# Tuning a minibinder against a bacterial recombinase-family protein

Our starting design is a 72-residue helical minibinder, and its target is a bacterial recombinase zinc beta ribbon domain-containing protein.

Target sequence: MEGNHPAIISPQEFDAVQKQMALRCPGKNRQSCVSTFSSKIKCGDCGSWYGSKVWHSTSKYRKTIWQCNHKFDGGEKCTTPHLDEETIKELFVKAVNILLTEKDEIIENFNAIKDTLFDLRPLETERLQLQEELNVVAELIQQCIKENARIALDQKEYQKRYDGLAKRLDNVQERLDEVSQTITEKQAHREKIEMFLAGLQNQEDLVTEFDEDLWYSLIEYMTVFDKEDIRFTFKDGTGIKV

Starting design: SARERRRRSPKYPALKPVFVRMLRRFPEQVPRYLRDAGVDVDFSPYSPEFLRNPGNQAAREELAQKILDRIL

Modelled complex:
Amino acid sequence: MEGNHPAIISPQEFDAVQKQMALRCPGKNRQSCVSTFSSKIKCGDCGSWYGSKVWHSTSKYRKTIWQCNHKFDGGEKCTTPHLDEETIKELFVKAVNILLTEKDEIIENFNAIKDTLFDLRPLETERLQLQEELNVVAELIQQCIKENARIALDQKEYQKRYDGLAKRLDNVQERLDEVSQTITEKQAHREKIEMFLAGLQNQEDLVTEFDEDLWYSLIEYMTVFDKEDIRFTFKDGTGIKV
Amino acid sequence: SARERRRRSPKYPALKPVFVRMLRRFPEQVPRYLRDAGVDVDFSPYSPEFLRNPGNQAAREELAQKILDRIL
């Protein structure tokens, strides 16, 4: 038997899977992961990601720097600077400590967002109601078919009734698919919110050194405009200029 | 769990002040939250600079009410 069935997923499903994987891999250096700062640093000139380069000859001059991947796209250079990793770590610690001055307010606000905008309960109730209606219509269709097989019915009236039930079934299925997709998308946002809140709540004191688990829990990305204008965007959307 | 579902009230009395505060302090973030939640509220009359201005409290309250009217 041929078992080669290609898996096809929609862009929205692919996106949801990527977000879910990011939520499930917080905080630890893993051998299969790329660098800590991969896909986290945006160029303020062009919006491209920064990439790393390693300066090394003999080991005592070795240094990893980060710069815009598309610095020369379009014929003109981006003006955004290189950053070494020590600078990124120092700036993150400063940004987190600024974020922490508003910790209680951020937690209150983001819980309100989670419990209102991303409340799944009405959608879960609707999904259950649609599943029940789907079962009812499917039973009505089966009974319609059984009656036609046992009794000499007017075939115009049978077909009209069958077509009406079939259309009702299609409409219910379509709405059920919509609701199910919305639940998946909102659950992914809730899980991201929960990871951020857990990371923030665990910080009782000022941060004094870079912590990779905290970085993955809190950061969405950072944007570099120049040496004096570097902005951190946290998972709640808070922007902090350091 | 049914008791917890009934406690889900559209009237947390503090919700409007929370959104008013978020609109002043985080005016860029609130549109993102709404978009991520599929809630369509028009922010075109309200620049982030305008929402940050302490003198524009009435506009923030009006916008917060529009947001809450769209949330169920």

Structures and outcomes here are computed rather than measured, with each binding effect judged from a modelled interface.

The binder's second helix lays L15, V18, F19 and M22 along the target's N109, I113 and T116, while its R21 and R25 form salt bridges with nearby glutamates. From the third helix, binder Y33, L34, D36 and A37 cover the target's F110, L117, F118 and H189. Binder F26, Q29 and Y33 also reach the target's D236 to T238. This design is our first lead, and each trial mutates the current lead.

## 1. S9T and I71V

With S9T and I71V, the design is predicted to bind worse than the start, which stays the lead. Position 9, in a loop, has no lasting hold on the target either way. In the fifth helix, V71 meets the target's T116 and L117 just as isoleucine did, so the contacts leave the drop unexplained.

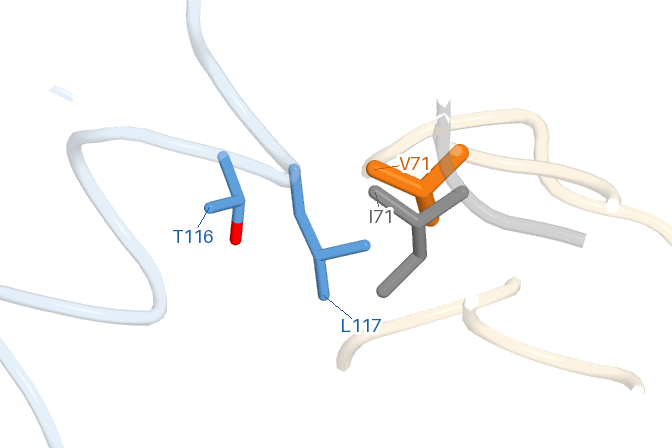
I71V beside target T116 and L117, with the old side chain gray, the new one orange and target residues blue. Each close-up shows one of several predicted models, with close polar atoms joined by dashes; the text goes by what most predictions agree on, which may be fewer bonds.

## 2. Y33R and I71V

Y33R with I71V scores far below the lead. The variant cannot be placed reliably, so we reason from the old contacts. Y33 lies against the target's F110 and I113 and hydrogen bonds to the backbone of its D236. A charged arginine probably suits that greasy patch poorly, and the milder loss with I71V in trial 1 points toward position 33.

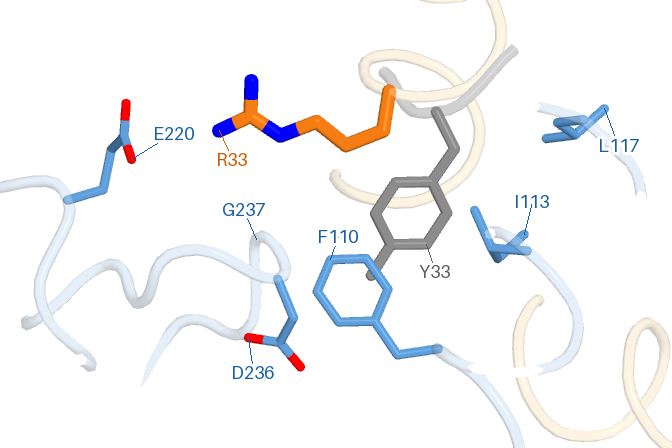
Y33R, overlaid on the earlier pose, among target F110, I113, L117 and D236.

## 3. V18I, M22V and D36Q

Combining V18I, M22V and D36Q gives far worse predicted binding and an uncertain pose. In the lead, V18 touches target N109, M22 spans N109 and I113, and D36 rests on F118 and H189. Valine may lack methionine's reach, but we cannot separate the three mutations.

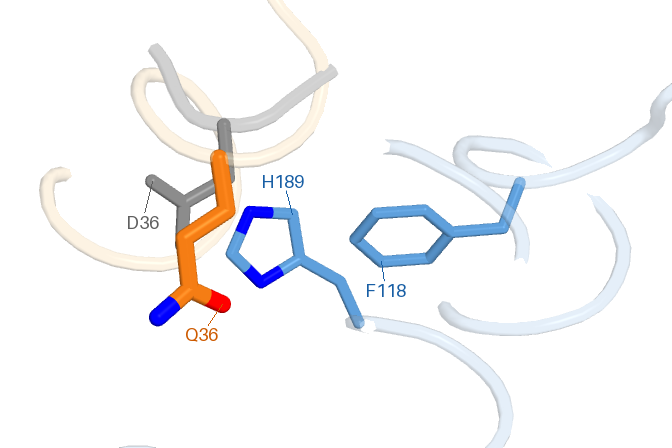
D36Q next to target F118 and H189.

## 4. L15S and R25E

L15S and R25E put the design far below the lead, with no dependable pose. Serine removes much of the nonpolar surface that met target T116. Glutamate brings negative charge to where R25 paired with the target's E102 and E105. Either change to the second helix could be costly.

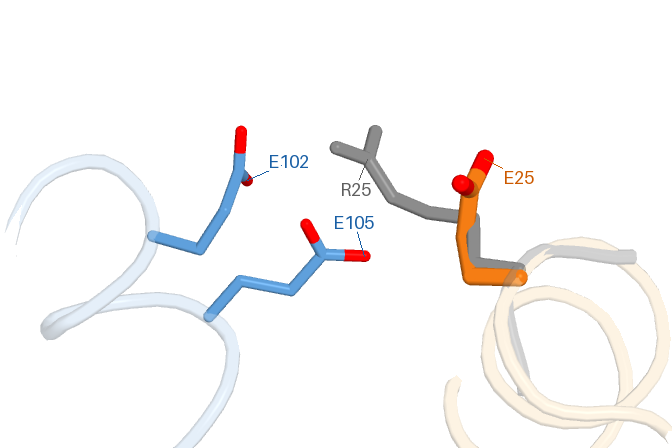
R25E, overlaid on the earlier pose, facing target E102 and E105.

## 5. R5N, R8K and F19L

The variant carrying R5N, R8K and F19L is predicted to bind worse, and its placement is unclear. R5 and R8, in the first helix, have no regular partners on the target, whereas F19 leans on target I113. Leucine may fill that space less well, though indirect effects from the first helix remain possible.

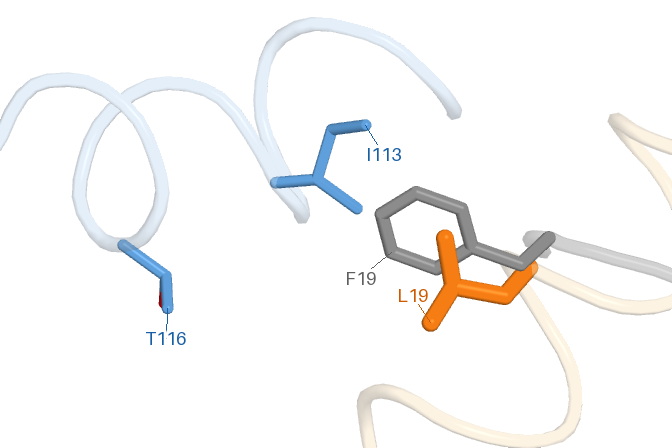
F19L near target I113 and T116.

## 6. R8A and Y33W

R8A with Y33W scores below the lead, again without a trustworthy pose. R8 lies outside the interface, so suspicion falls on position 33. Tryptophan is still aromatic, but it is bulkier and lacks tyrosine's hydroxyl, and may fit poorly between the target's F110 and D236.

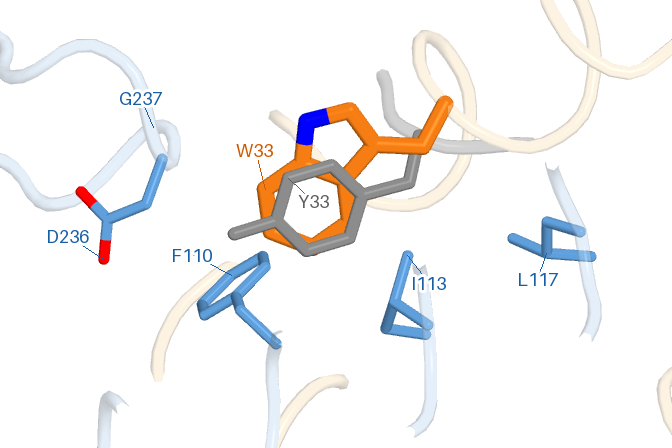
Y33W among target F110, I113, L117 and D236.

## 7. E4R and L15F

Predicted binding is far worse with E4R and L15F, and no convincing arrangement emerges. E4 does not engage the target, while L15 sits against its T116. Considering serine in trial 4 as well, position 15 may need something close to leucine's size and shape, although neither substitution comes alone.

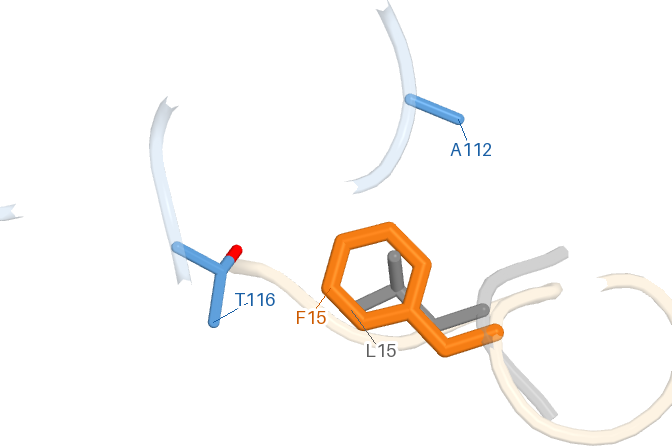
L15F beside target A112 and T116.

## 8. F26H and D36Q

F26H with D36Q scores far above the start and becomes the current lead. In the loop after the second helix, F26 rested on target T238; histidine instead meets E102 and I106. A smaller, polar ring plausibly suits this partly acidic surface. Q36 keeps target H189 and exchanges F118 for I193, its longer, neutral side chain perhaps lying more comfortably there.

The binder's L15 also gains target I113, and its V18 gains A112, while its R21 loses the salt bridge to E108. The mutations share the credit, but D36Q alone now looks an unlikely cause of the loss in trial 3.

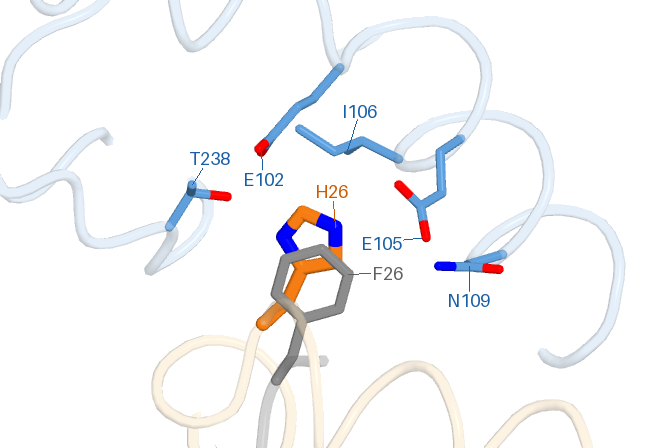
F26H among target E102, E105, I106, N109 and T238.

## 9. R21Y and Y33I

With R21Y and Y33I, the design is predicted to bind far worse than the current lead, and its pose is unresolved. In that lead, R21 hydrogen bonds to target N109, and Y33 touches F110 and I193. A rigid ring may not reproduce arginine's bond, and isoleucine has less reach than tyrosine.

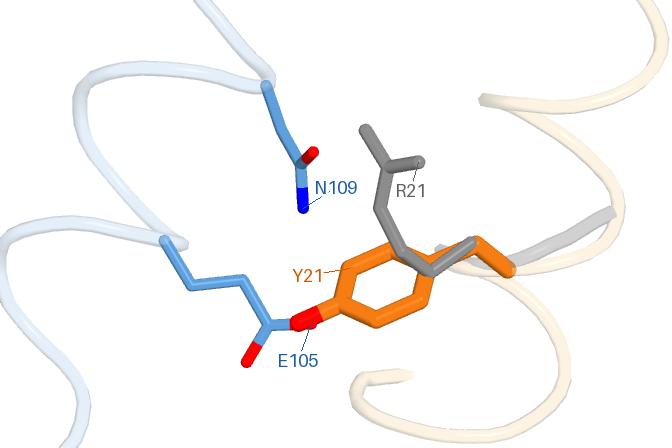
R21Y, overlaid on the earlier pose, near target E105 and N109.

## 10. R25E, Y33I and R52M

R25E, Y33I and R52M together score below the current lead. Here we can inspect the new contacts. E25 gives up the salt bridges and sits near target E105, where repulsion is likely. I33 keeps target F110 but loses I193, and M52 loses arginine's faint brush with G239. The binder's H26 also leaves E102 and I106. Reversed charge and reduced packing probably both contribute.

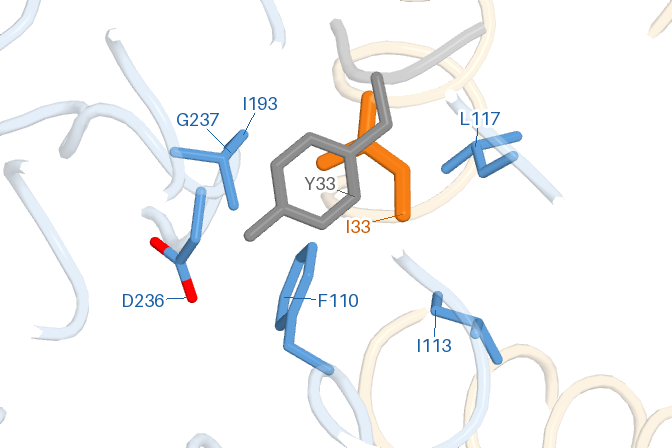
Y33I among target F110, I113, L117 and I193.

## 11. V39H and E49D

V39H and E49D are predicted to improve binding, and both are carried forward. In the loop after the third helix, valine only grazed target L117; histidine hydrogen bonds to its backbone. In the fourth helix, D49 forms a salt bridge with target R231 that E49 did not, perhaps because the shorter side chain positions the same charge more precisely. Binder Y33 also gains a hydrogen bond to target D236. Either mutation, or both, could account for the gain.

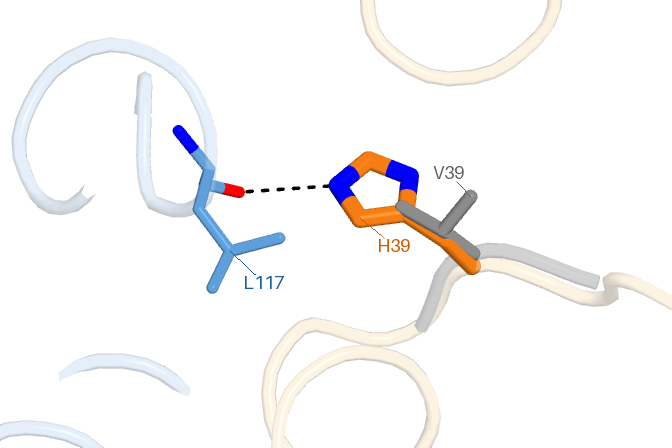
V39H beside target L117.

## 12. L15Y, Q29R and H39Y

The combination of L15Y, Q29R and H39Y falls far below the current lead and cannot be positioned with confidence. In the lead, L15 meets target I113 and T116, Q29 hydrogen bonds with D236, G237 and T238, and H39 bonds to the L117 backbone. Every replacement is larger, so crowding is a reasonable guess.

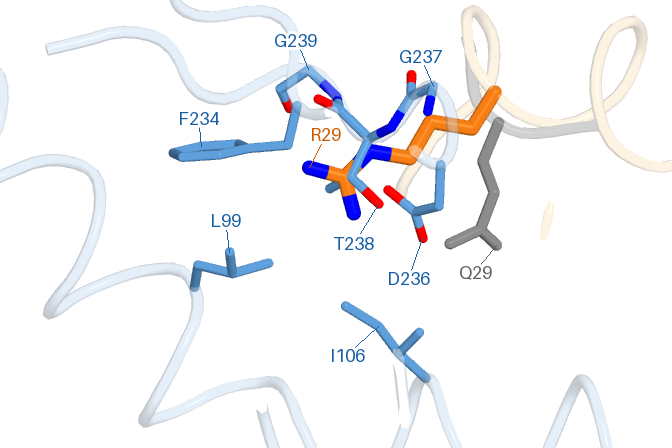
Q29R, overlaid on the earlier pose, near target I106, D236, G237 and T238.

## 13. E28Q, D49S and I71L

E28Q, D49S and I71L give worse predicted binding. Position 28 skims the target's G237 and G239 as before, and L71 adds contact with L117. However, uncharged S49 loses the salt bridge to target R231, and the binder's Q29 and Y33 lose hydrogen bonds to G237 and D236, respectively. These polar losses seem to outweigh the added packing.

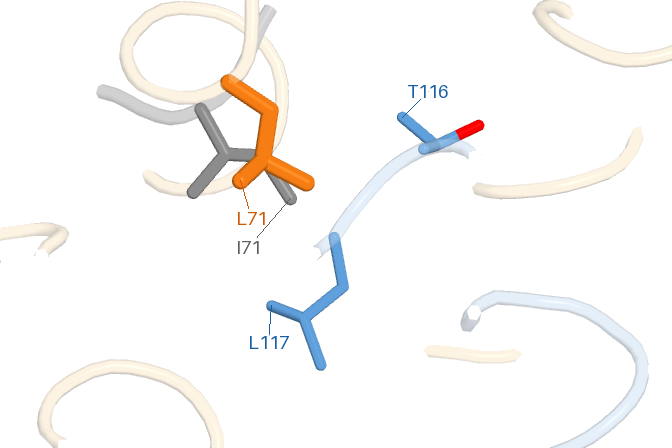
I71L against target T116 and L117.

## 14. Q29A, R32H and I71V

With Q29A, R32H and I71V, the design scores above the current lead and replaces it. Alanine gives up glutamine's side-chain hydrogen bonds but keeps the backbone-to-backbone bond with target G237. H32 loses arginine's links to target E220 and K235, and lies against D236 and G237.

Smaller side chains may let the third helix settle more snugly: binder E28 now touches target G239, and binder F19, L34 and V71 all gain L117. Since I71V also appears in trials 1 and 2, which lose ground, we cannot call it helpful by itself.

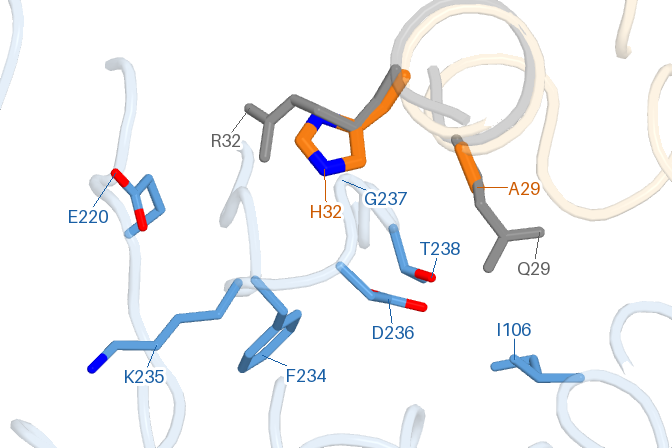
R32H and Q29A near target E220, K235, D236, G237 and T238.

## 15. M22N and D49L

M22N with D49L is predicted to bind far worse. The short, polar N22 keeps target N109 but loses the hydrophobic I113, and L49 cannot pair with R231. The binder's hydrogen bonds from A29 to target G237 and from Y33 to D236 also disappear. The drop is steeper than with D49S in trial 13, suggesting that position 22 adds to the damage.

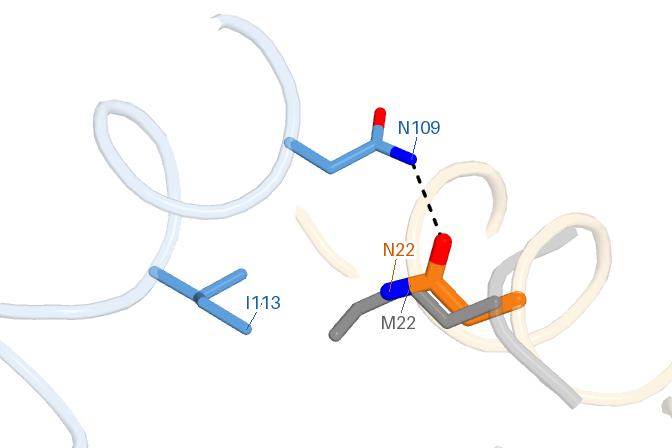
M22N next to target N109 and I113.

## 16. M22R and D49P

M22R and D49P score far below the current lead. R22 gains a salt bridge with target D236 and a hydrogen bond to T238, yet it too loses I113, as does binder L15. P49 forfeits the pairing with target R231 and may disturb the fourth helix. The new polar bonds apparently cannot make up for all this. Alongside valine and asparagine, this result suggests that position 22 needs both length and nonpolar character.

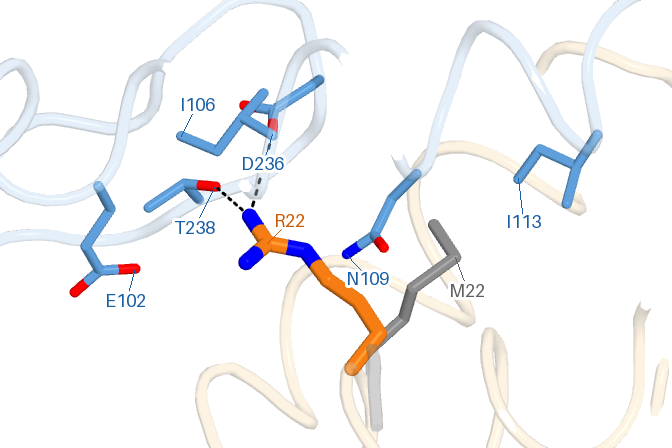
M22R among target N109, I113, D236 and T238.

## 17. A29M and Q36L

Predicted binding is worse with A29M and Q36L. M29 adds contact with target I106 and T238, but binder F19 and L34 lose L117, and binder Y33 loses its bond to D236, perhaps because the extra bulk shifts the helix. L36 still touches target H189 and I193 but loses glutamine's hydrogen bonding to H189. Added hydrophobic surface does not pay off in this pairing.

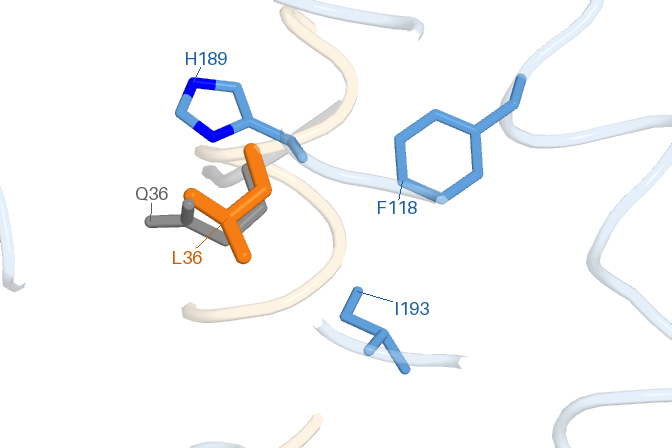
Q36L near target F118, H189 and I193.

## 18. R25N and G38R

R25N with G38R scores below the current lead. N25 hydrogen bonds to target E105 but cannot keep the salt bridges with E102 and E105. In the loop, where glycine hardly reached target K186, R38 meets T182 and K186 and pairs with E185. Meanwhile, binder A29 loses its bond to target G237, and binder D49 loses R231. The new contacts seem insufficient to offset the old ones.

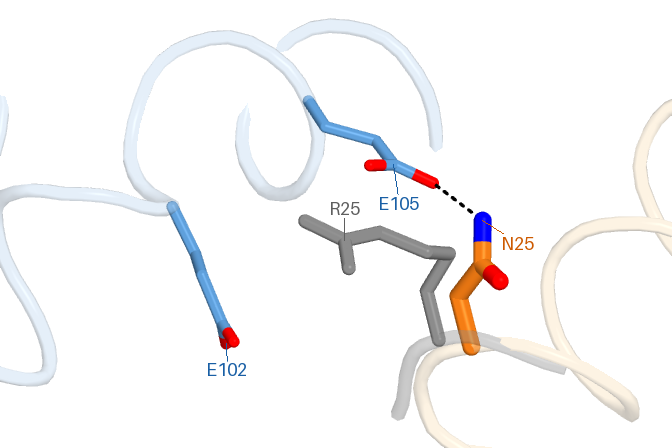
R25N facing target E102 and E105.

## What this target wants

The best design comes from trial 14 and carries F26H, Q29A, R32H, D36Q, V39H, E49D and I71V. It is predicted to bind far better than the start, with a confidently modelled interface.

Final design: SARERRRRSPKYPALKPVFVRMLRRHPEAVPHYLRQAGHDVDFSPYSPDFLRNPGNQAAREELAQKILDRVL

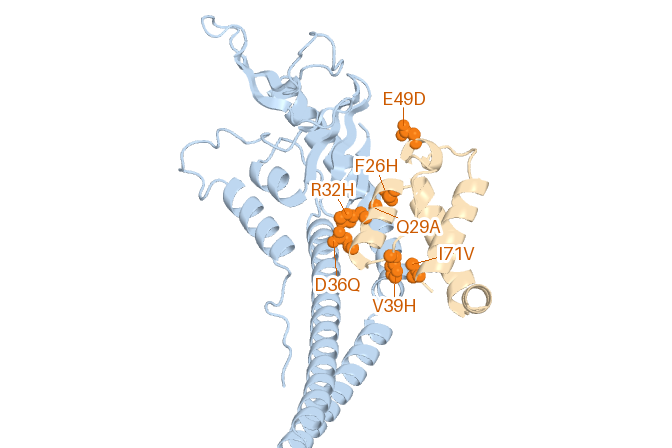
The final complex, with the target pale blue, the binder pale orange and side chains that differ from the start as orange spheres.

Because the mutations come in groups, these preferences are inferences. The predictions favor a hydrophobic center, with binder L15, V18, F19, M22, L34, A37 and V71 covering the target's surface around I113, T116 and L117. Shape appears to matter: leucine at 15, a long nonpolar chain at 22, and tyrosine at 33, which touches target F110 and I193 while hydrogen bonding to D236.

Around that center, they favor matched polar partners. Binder R25 pairs with target E102 and E105, with H26 alongside, and binder D49 pairs with R231. Binder R21, Q36 and H39 hydrogen bond to target N109, H189 and the L117 backbone, respectively. Near target G237, the compact A29 and H32 are preferred.

The predictions disfavor removing or reversing the charge at 25, losing the acid at 49, replacing Y33, putting rings or serine at 15, making 22 short or polar, and adding bulk at 29. A new contact seems worthwhile only when the surrounding interface holds together.